# Fitting a minibinder to a helix and loop on glutathione transferase

How does a small protein grip a surface where greasy side chains sit among lysines and exposed backbone? This site on a glutathione transferase from Rhabditina presents a helical face with valine, phenylalanine and isoleucine, next to a loop containing proline and glycine. A binder has to cover the nonpolar parts without leaving polar groups buried and unpaired.

The target sequence: MAEYKLQYFNMMGRAEPARLIFAYAGVQYKDERIEKSQWPEIKPTTPHGKLPVLHVDGKQLAQSRVIERYLGKVFGLAGENEWETAKMEELQACVEDFLIEIQPWFKEQDNAKKVEIFKQLIESTIIPFITAFENILVTNGTGYFVGDKISYADLAIFHIFWFMNSKILPGALRKYPKLHEFVEKISAIDSIKQWINSRPKTEA

The starting binder, 75 residues long: GKIKLKQEQVAEGVYIALFRIDDDGDIYHVVNFYHSDTDGIDEDDPVLTIIVNDDDVDEGIEIYKAYAKIFKENL

Predicted structure:
């Protein structure tokens, strides 16, 4: 068994999909949460001056989507063939685009500007994203995003919609029955439920 | 202390509330969102909190109304 350590800030953020993949796989790792005051000292030790970083037997791997795919492959959660793996990577890229597009709302500190940004994002970004992913579940018809078995992409997508329904737009999935059902199904997996109940409580 | 100023349902099982917070003399407002399986909510368990870092109740009300409208129109 390789020795795993995941470095990130004390938040869900870009590291949470990897933590869910570890939890689902039942694989032990050190969940290292870097304090703001520690970051200047730690930053130059990282491959690219950014987090998250996964350590595997002391070797470093950066980039959250790369980490997710790596763990997915190692833990047998990366599909049955190259096409399925490619579709998982495609969906990861769509999630990354979404996260980049909503960053202005999270970063805005002026409450009047923040709510105006949110109003614009609802129409331009959030509703189209939810609708597109609902349609993927409808089209695939298996209760999973790719193929008929749970994958690392399902765990990453679960986090995004869990977060959206809990922290960005509470109640967002009410009109999207496949996504709602999907989030409930993944939440009910014992190892996932246990992690969500025991993990540090953070805003983002 | 916490004083509730406004509350309304914005969607089935989704509530928004405006509170005035007095945290040892630091006065500010929060806009909280709640899920409820019934018409009741647990005011100590919001699913989302937006801090209006100002003791101006009119700004709190404006932010509350803006979010309430967005949620009602889209949920």
């Amino acid at each position: 068994m390789a020795e795993y350590k995941l470095q990130y800030f004390n938040m869900m953020g870009r590291a949470e999909p990897a933590r869910l993949i570890f939890a689902y796989a039942g694989v032990q790792y050190k969940d290292e949460r870097i304090e703001k005051s520690q970051w200047p000292e730690i930053k130059p030790t990282t491959p690219h001056g950014k987090l998250p970083v996964l350590h595997v037997d002391g070797k470093q791997l950066a980039q959250s989507r790369v980490i997710e795919r790596y763990l997915g492959k190692v833990f047998g959660l990366a599909g049955e063939n190259e096409w399925e793996t490619a579709k998982m990577e495609e969906l990861q890229a769509c999630v990354e685009d979404f996260l980049i597009e909503i960053q202005p709302w999270f970063k805005e500190q002026d409450n009047a500007k923040k709510v105006e940004i949110f109003k614009q994002l609802i129409e331009s970004t959030i509703i189209p994203f939810i609708t597109a992913f609902e349609n993927i579940l409808v089209t695939n018809g298996t209760g999973y995003f790719v193929g008929d078995k749970i994958s690392y992409a399902d765990l990453a997508i679960f986090h995004i919609f869990w977060f959206m329904n809990s922290k960005i737009l509470p109640g967002a999935l009410r009109k999207y029955p496949k996504l709602h059902e999907f989030v409930e199904k993944i939440s009910a997996i014992d190892s996932i439920k246990q992690w969500i109940n025991s993990r540090p409580k953070t805003e983002a | 202390g916490k004083i509730k100023l406004k509350q309304e349902q914005v969607a089935e099982g989704v509530y928004i509330a405006l509170f005035r917070i007095d945290d040892d003399g630091d006065i500010y407002h929060v806009v909280n969102f709640y899920h409820s399986d019934t018409d009741g909510i647990d005011e100590d368990d919001p699913v989302l909190t937006i801090i209006v870092n100002d003791d101006d109740v009119d700004e709190g009300i404006e932010i509350y109304k803006a979010y309430a409208k967005i949620f009602k129109e889209n949920l």

All structures here are computed, and the verdicts come from predicted interface scores, with no affinity ever measured.

At the start, the binder's helix lays I63, A66, Y67, I70, F71 and N74 along the target, chiefly from N111 to I122. Binder strand residues F33, H35, V47 and L48 meet the target's K167, P170 and G171. Each candidate is made from, and compared with, the best design so far, called the parent.

## L48F

What happens when L48 on the binder's fourth strand becomes aromatic? L48F leaves the score about level, and the parent stays. Leucine rests against the target's K167 and P170, whereas phenylalanine reaches W105. Binder I51 gains a backbone hydrogen bond to N111, but F33 leaves P170 and H35 loses its bond to the G171 backbone. The gains and losses may cancel.

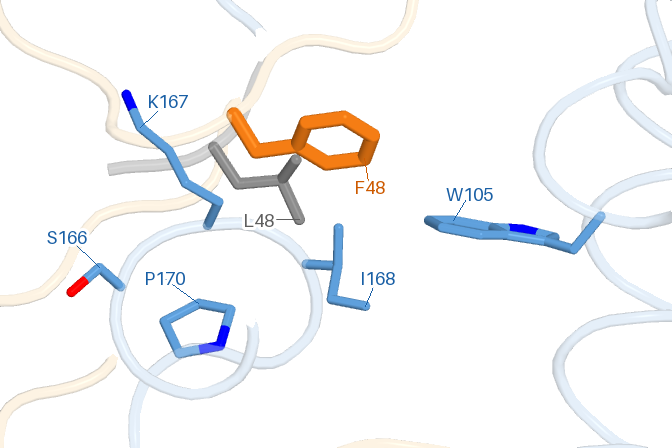
L48F near target W105, K167 and P170, with the old side chain gray, the new one orange and target residues blue. Only one of the repeated predictions is pictured each time, with dashes for its possible hydrogen bonds; the text follows the consensus of the predictions, so the two can differ.

## V14R

Can the second strand carry an arginine? V14R is predicted to be severely damaging and is dropped. Valine only grazes the target's P170 and G171, and with arginine the complex cannot be placed reliably. A long, charged side chain may be hard to accommodate so close to this loop.

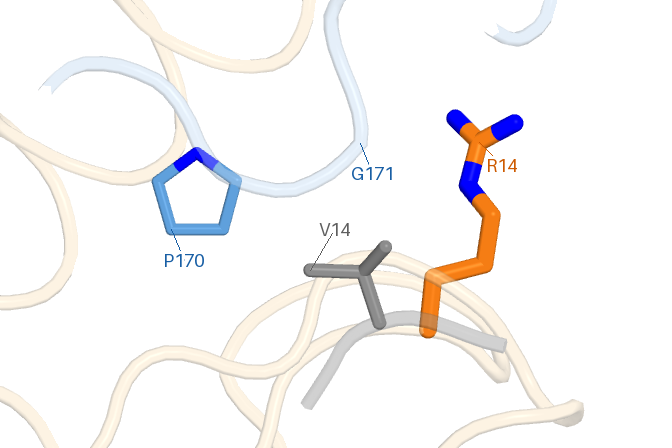
V14R overlaid on the parent's pose, beside target P170 and G171.

## Y67M

How does methionine compare with tyrosine in the binder's helix? Y67M is inferior by the score. Both residues contact the target's V115 and F118, but F33, H35 and L48 lose contacts with P170, G171 and K167, respectively, while I51 gains the bond to N111. A flexible chain may seat the binder less well than a flat ring.

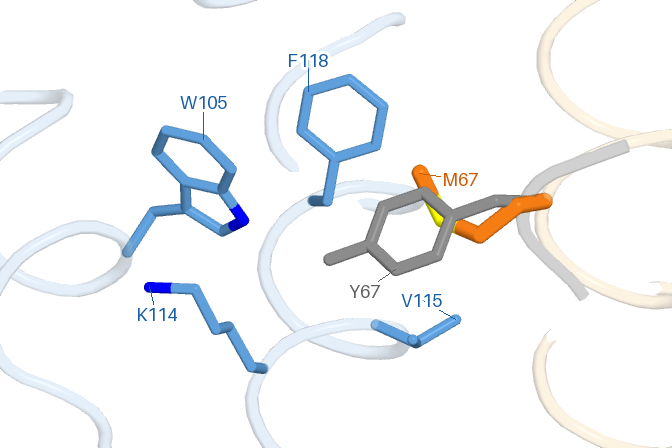
Y67M with target V115 and F118.

## L48D

What about an acid at position 48? L48D is predicted to be tolerated, without displacing the parent. Aspartate gives up leucine's contact with P170 and only brushes K167, despite their opposite charges. As with L48F, F33 and H35 lose their loop contacts and I51 bonds to N111; binder I63 also reaches A112. Leucine's own packing seems dispensable.

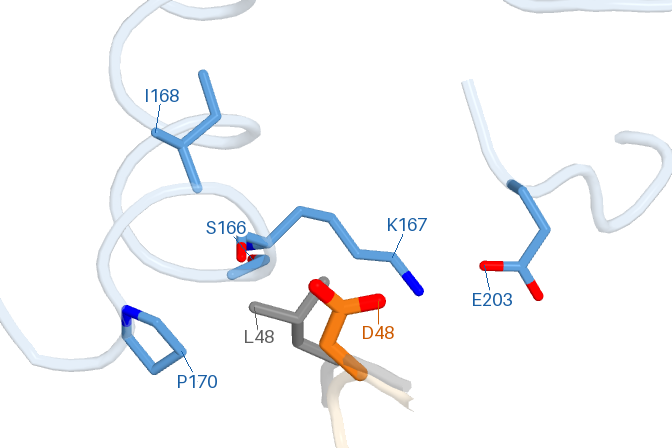
L48D near target K167 and P170.

## Y67V and F71M

Can two helix aromatics be exchanged at once? Y67V with F71M brings a large predicted loss. In the parent, Y67 covers the target's V115 and F118, and F71 spans F118, L169 and P170. The candidate has no dependable binding arrangement. Removing both rings plausibly hollows out the interface, though the blame cannot be divided between them.

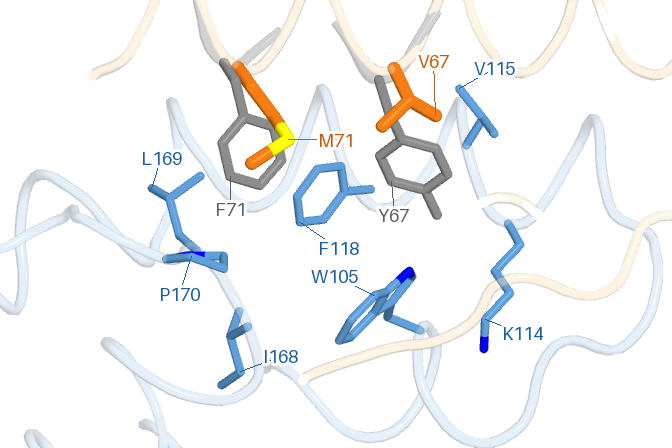
Y67V and F71M with target V115, F118, L169 and P170.

## Y15W and L48A

What follows from enlarging one strand residue and shrinking another? Y15W with L48A is superior by the score and becomes the parent. Neither tyrosine nor tryptophan at 15 touches the target consistently. Alanine at 48 keeps the K167 contact and releases P170. Binder H35 gains a hydrogen bond to the N165 backbone and I51 one to N111, while F71 leaves F118. The sheet may settle differently, but neither substitution is tested alone, so neither earns the credit.

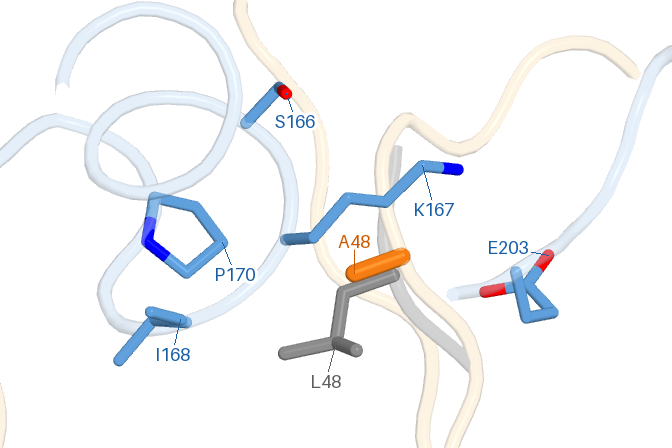
L48A beside target K167 and P170.

## A11L

Is there room for leucine on the first strand? A11L is far inferior by the score. Alanine touches the target's R174, and leucine adds G171. Binder V14 gains P170 and L75 trades G171 for A172, but the hydrogen bonds from H35 to N165 and from V47 to K167 both disappear. The extra bulk may shift the sheet away from its polar partners.

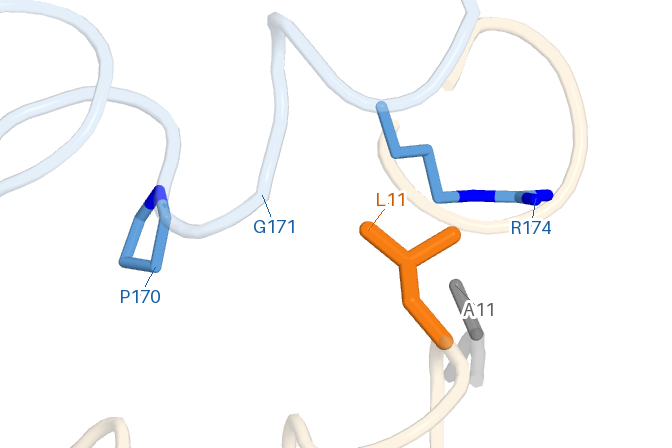
A11L with target G171 and R174.

## V47N

Could position 47 be polar? V47N is predicted to do major damage. Valine lies against the target's P170 while its backbone hydrogen-bonds to K167; with asparagine, the model finds no convincing complex. Asparagine offers less nonpolar surface and favors strands less, so it may undermine both interactions.

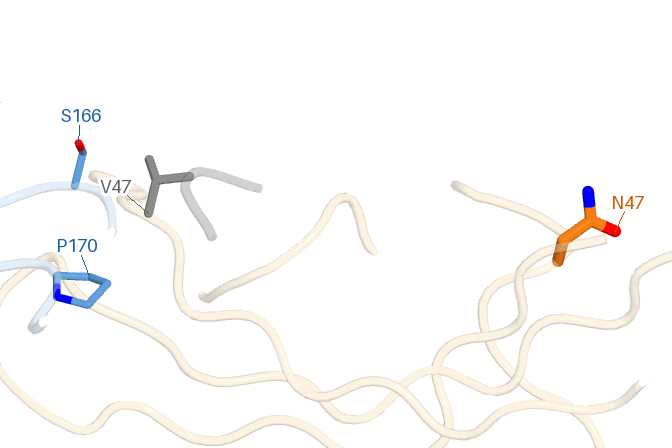
V47N superimposed on the parent's pose, with target S166 and P170.

## H35F

Which ring suits the third strand, histidine or phenylalanine? H35F yields a predicted gain and is carried forward. Histidine touches the target's P170 and hydrogen-bonds to the N165 backbone. Phenylalanine forfeits that bond but covers both P170 and G171. Proline's ring and glycine's unshielded backbone make good resting places for an aromatic face, which probably outweighs the lost bond.

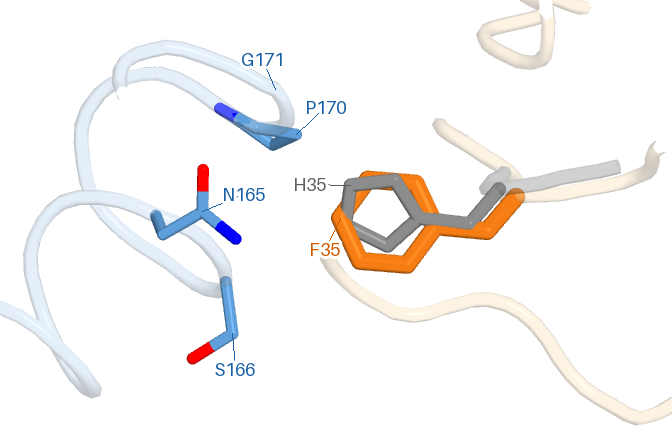
H35F with target N165, P170 and G171.

## E59H

What does histidine do in place of a helix glutamate? E59H is predicted to be advantageous, and it joins the parent. Glutamate skims the target's N111, and histidine skims N111 and A112. Such faint contacts do not explain the gain.

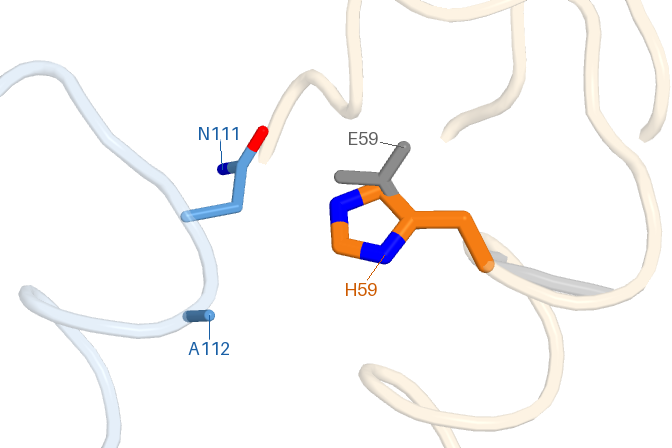
E59H near target N111 and A112.

## F35L

Can leucine stand in for phenylalanine at 35? The score ranks F35L below the parent. Leucine keeps the target's P170 but misses G171; elsewhere, binder V47 gains S166 and V52 loses N111. A branched aliphatic group appears to match this loop less well than a ring.

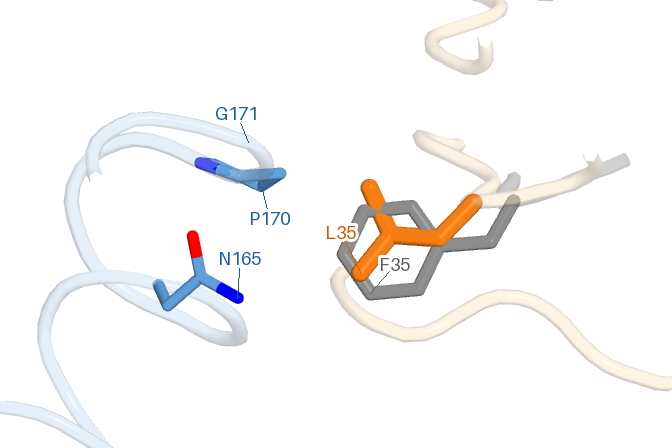
F35L beside target P170 and G171.

## A48I

How does isoleucine fare at 48? A48I produces a large predicted loss. It adds P170 to alanine's K167 contact, and F71 regains F118, but binder A11, F35 and V52 lose R174, G171 and N111, respectively. Size alone is a poor explanation, since leucine and phenylalanine score alike in the starting design. Isoleucine's branching next to the backbone may fit badly in this later parent.

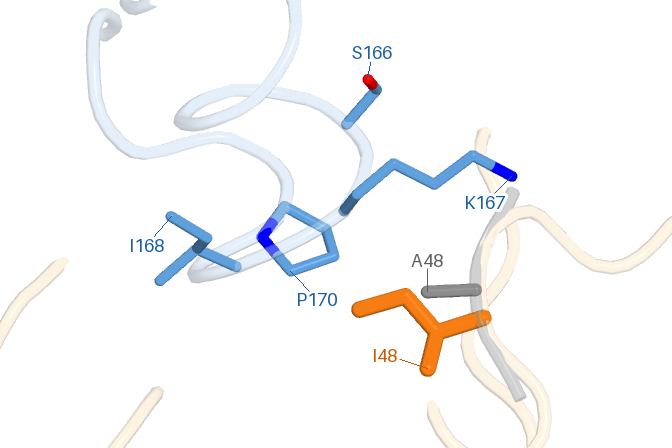
A48I with target K167 and P170.

## I70A

What if the helix's I70 is trimmed? I70A is predicted to be highly damaging. Isoleucine meets the target's F118, K119 and I122, and the alanine candidate has no trustworthy docked structure. A methyl group probably cannot fill the space between two hydrophobic residues and a lysine's carbon chain.

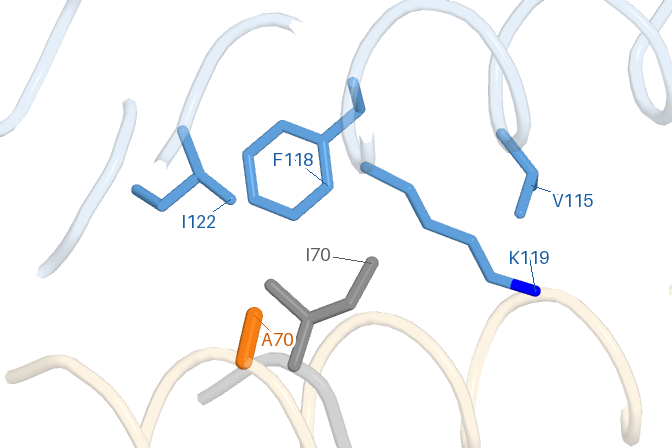
I70A with target F118, K119 and I122.

## F35A and V52A

And if two strand residues become alanine? F35A with V52A falls far below the parent by the score. Phenylalanine covers the target's P170 and G171 and valine touches N111; without them, the binder's placement is uncertain. Both ends of the site probably lose support, but the individual costs are unknown.

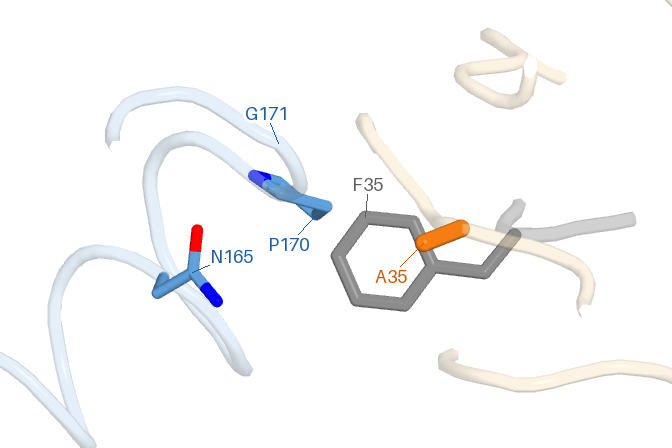
F35A beside target P170 and G171.

## F35M

Does methionine suit position 35? F35M registers a predicted loss. It retains the target's P170 and G171 and adds N165. Binder V47 gains S166 and F71 gains F118, while V52 loses N111. Reaching more residues is evidently not enough, and together with F35L this suggests that a flat, rigid ring matters.

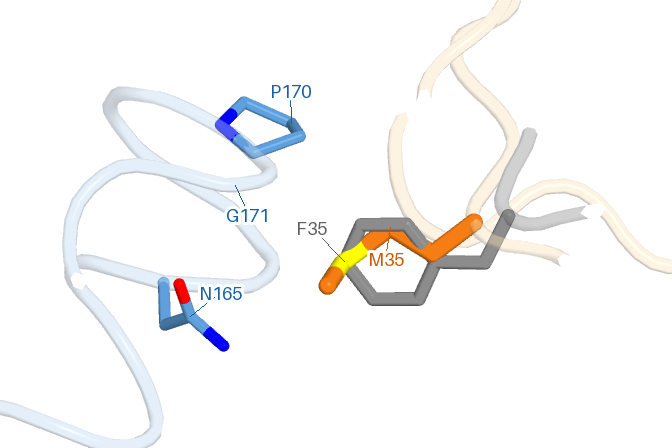
F35M with target N165, P170 and G171.

## N74A

How much depends on the asparagine near the end of the helix? N74A makes no clear difference to the score and is not kept. Alanine preserves contact with the target's I122 and adds L169, while F71 regains F118. The amide seems unnecessary beside these nonpolar residues.

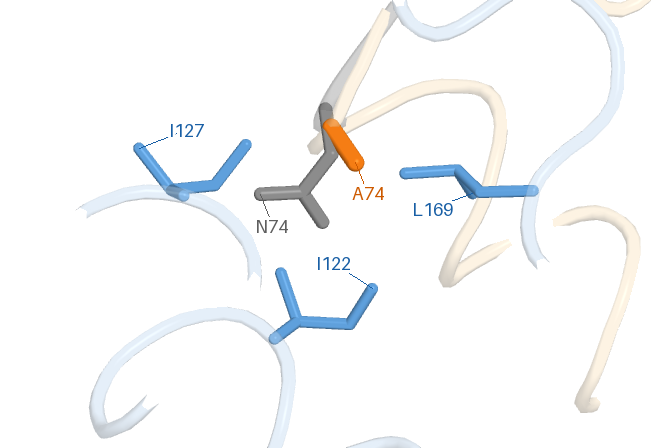
N74A near target I122 and L169.

## Y67W

What does a larger ring do at 67? Y67W is inferior by the score. Tryptophan keeps the target's V115 and F118 and reaches W105, but binder I70 loses I122 and V52 loses N111. The bulkier ring may nudge its neighbors out of place. Since methionine also loses ground, tyrosine seems the closest fit of the three.

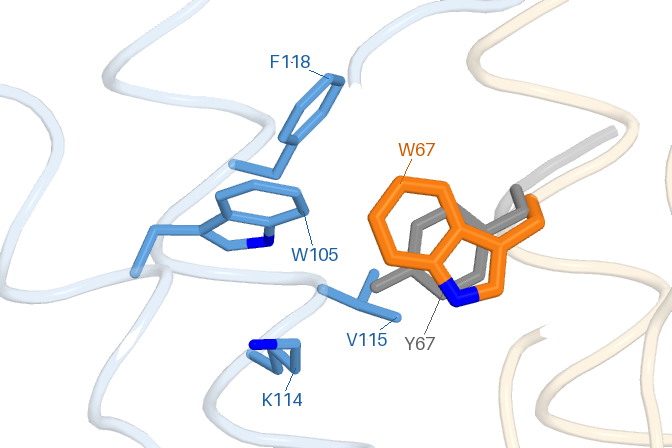
Y67W with target W105, V115 and F118.

## The resulting design

The best design combines Y15W, L48A, H35F and E59H. It is far superior to the start by the score, and its interface is predicted with confidence.

Its sequence: GKIKLKQEQVAEGVWIALFRIDDDGDIYHVVNFYFSDTDGIDEDDPVATIIVNDDDVDHGIEIYKAYAKIFKENL

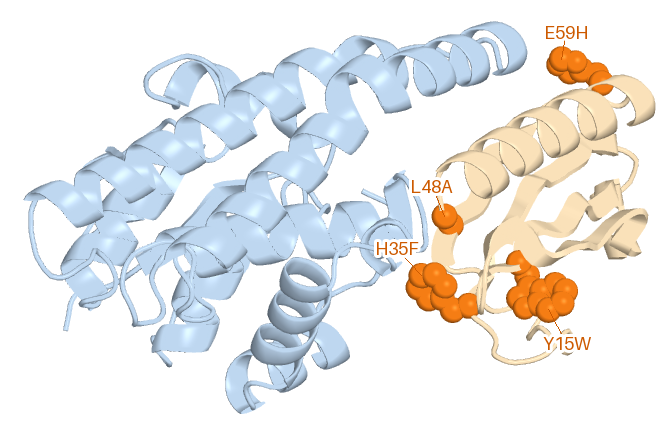
The final complex, with the target pale blue, the binder pale orange and side chains that differ from the start as orange spheres.

## What this target wants

Against the target's V115, F118, K119 and I122, the predictions favor a binder helix with tyrosine at 67 and a substantial hydrophobe, isoleucine, at 70. F71 extends this surface to L169 and P170, although it is never changed alone. Position 74 accepts asparagine or alanine.

At the target's P170 and G171, they favor phenylalanine at binder position 35, with F33 and the nonpolar V47 also against the proline. Backbone hydrogen bonds from binder V47 to K167, I51 to N111, and L75 to R174 and K175 complete the modelled interface. Alanine at 48 is favored together with W15, and histidine at 59 helps for unclear reasons.

The predictions argue against leucine at 11, arginine at 14, asparagine at 47, isoleucine at 48, alanine at 70, aliphatic replacements at 35, and methionine or tryptophan at 67. Extra reach at one position often costs contacts elsewhere, so they favor side chains that fit while leaving both helix and sheet seated.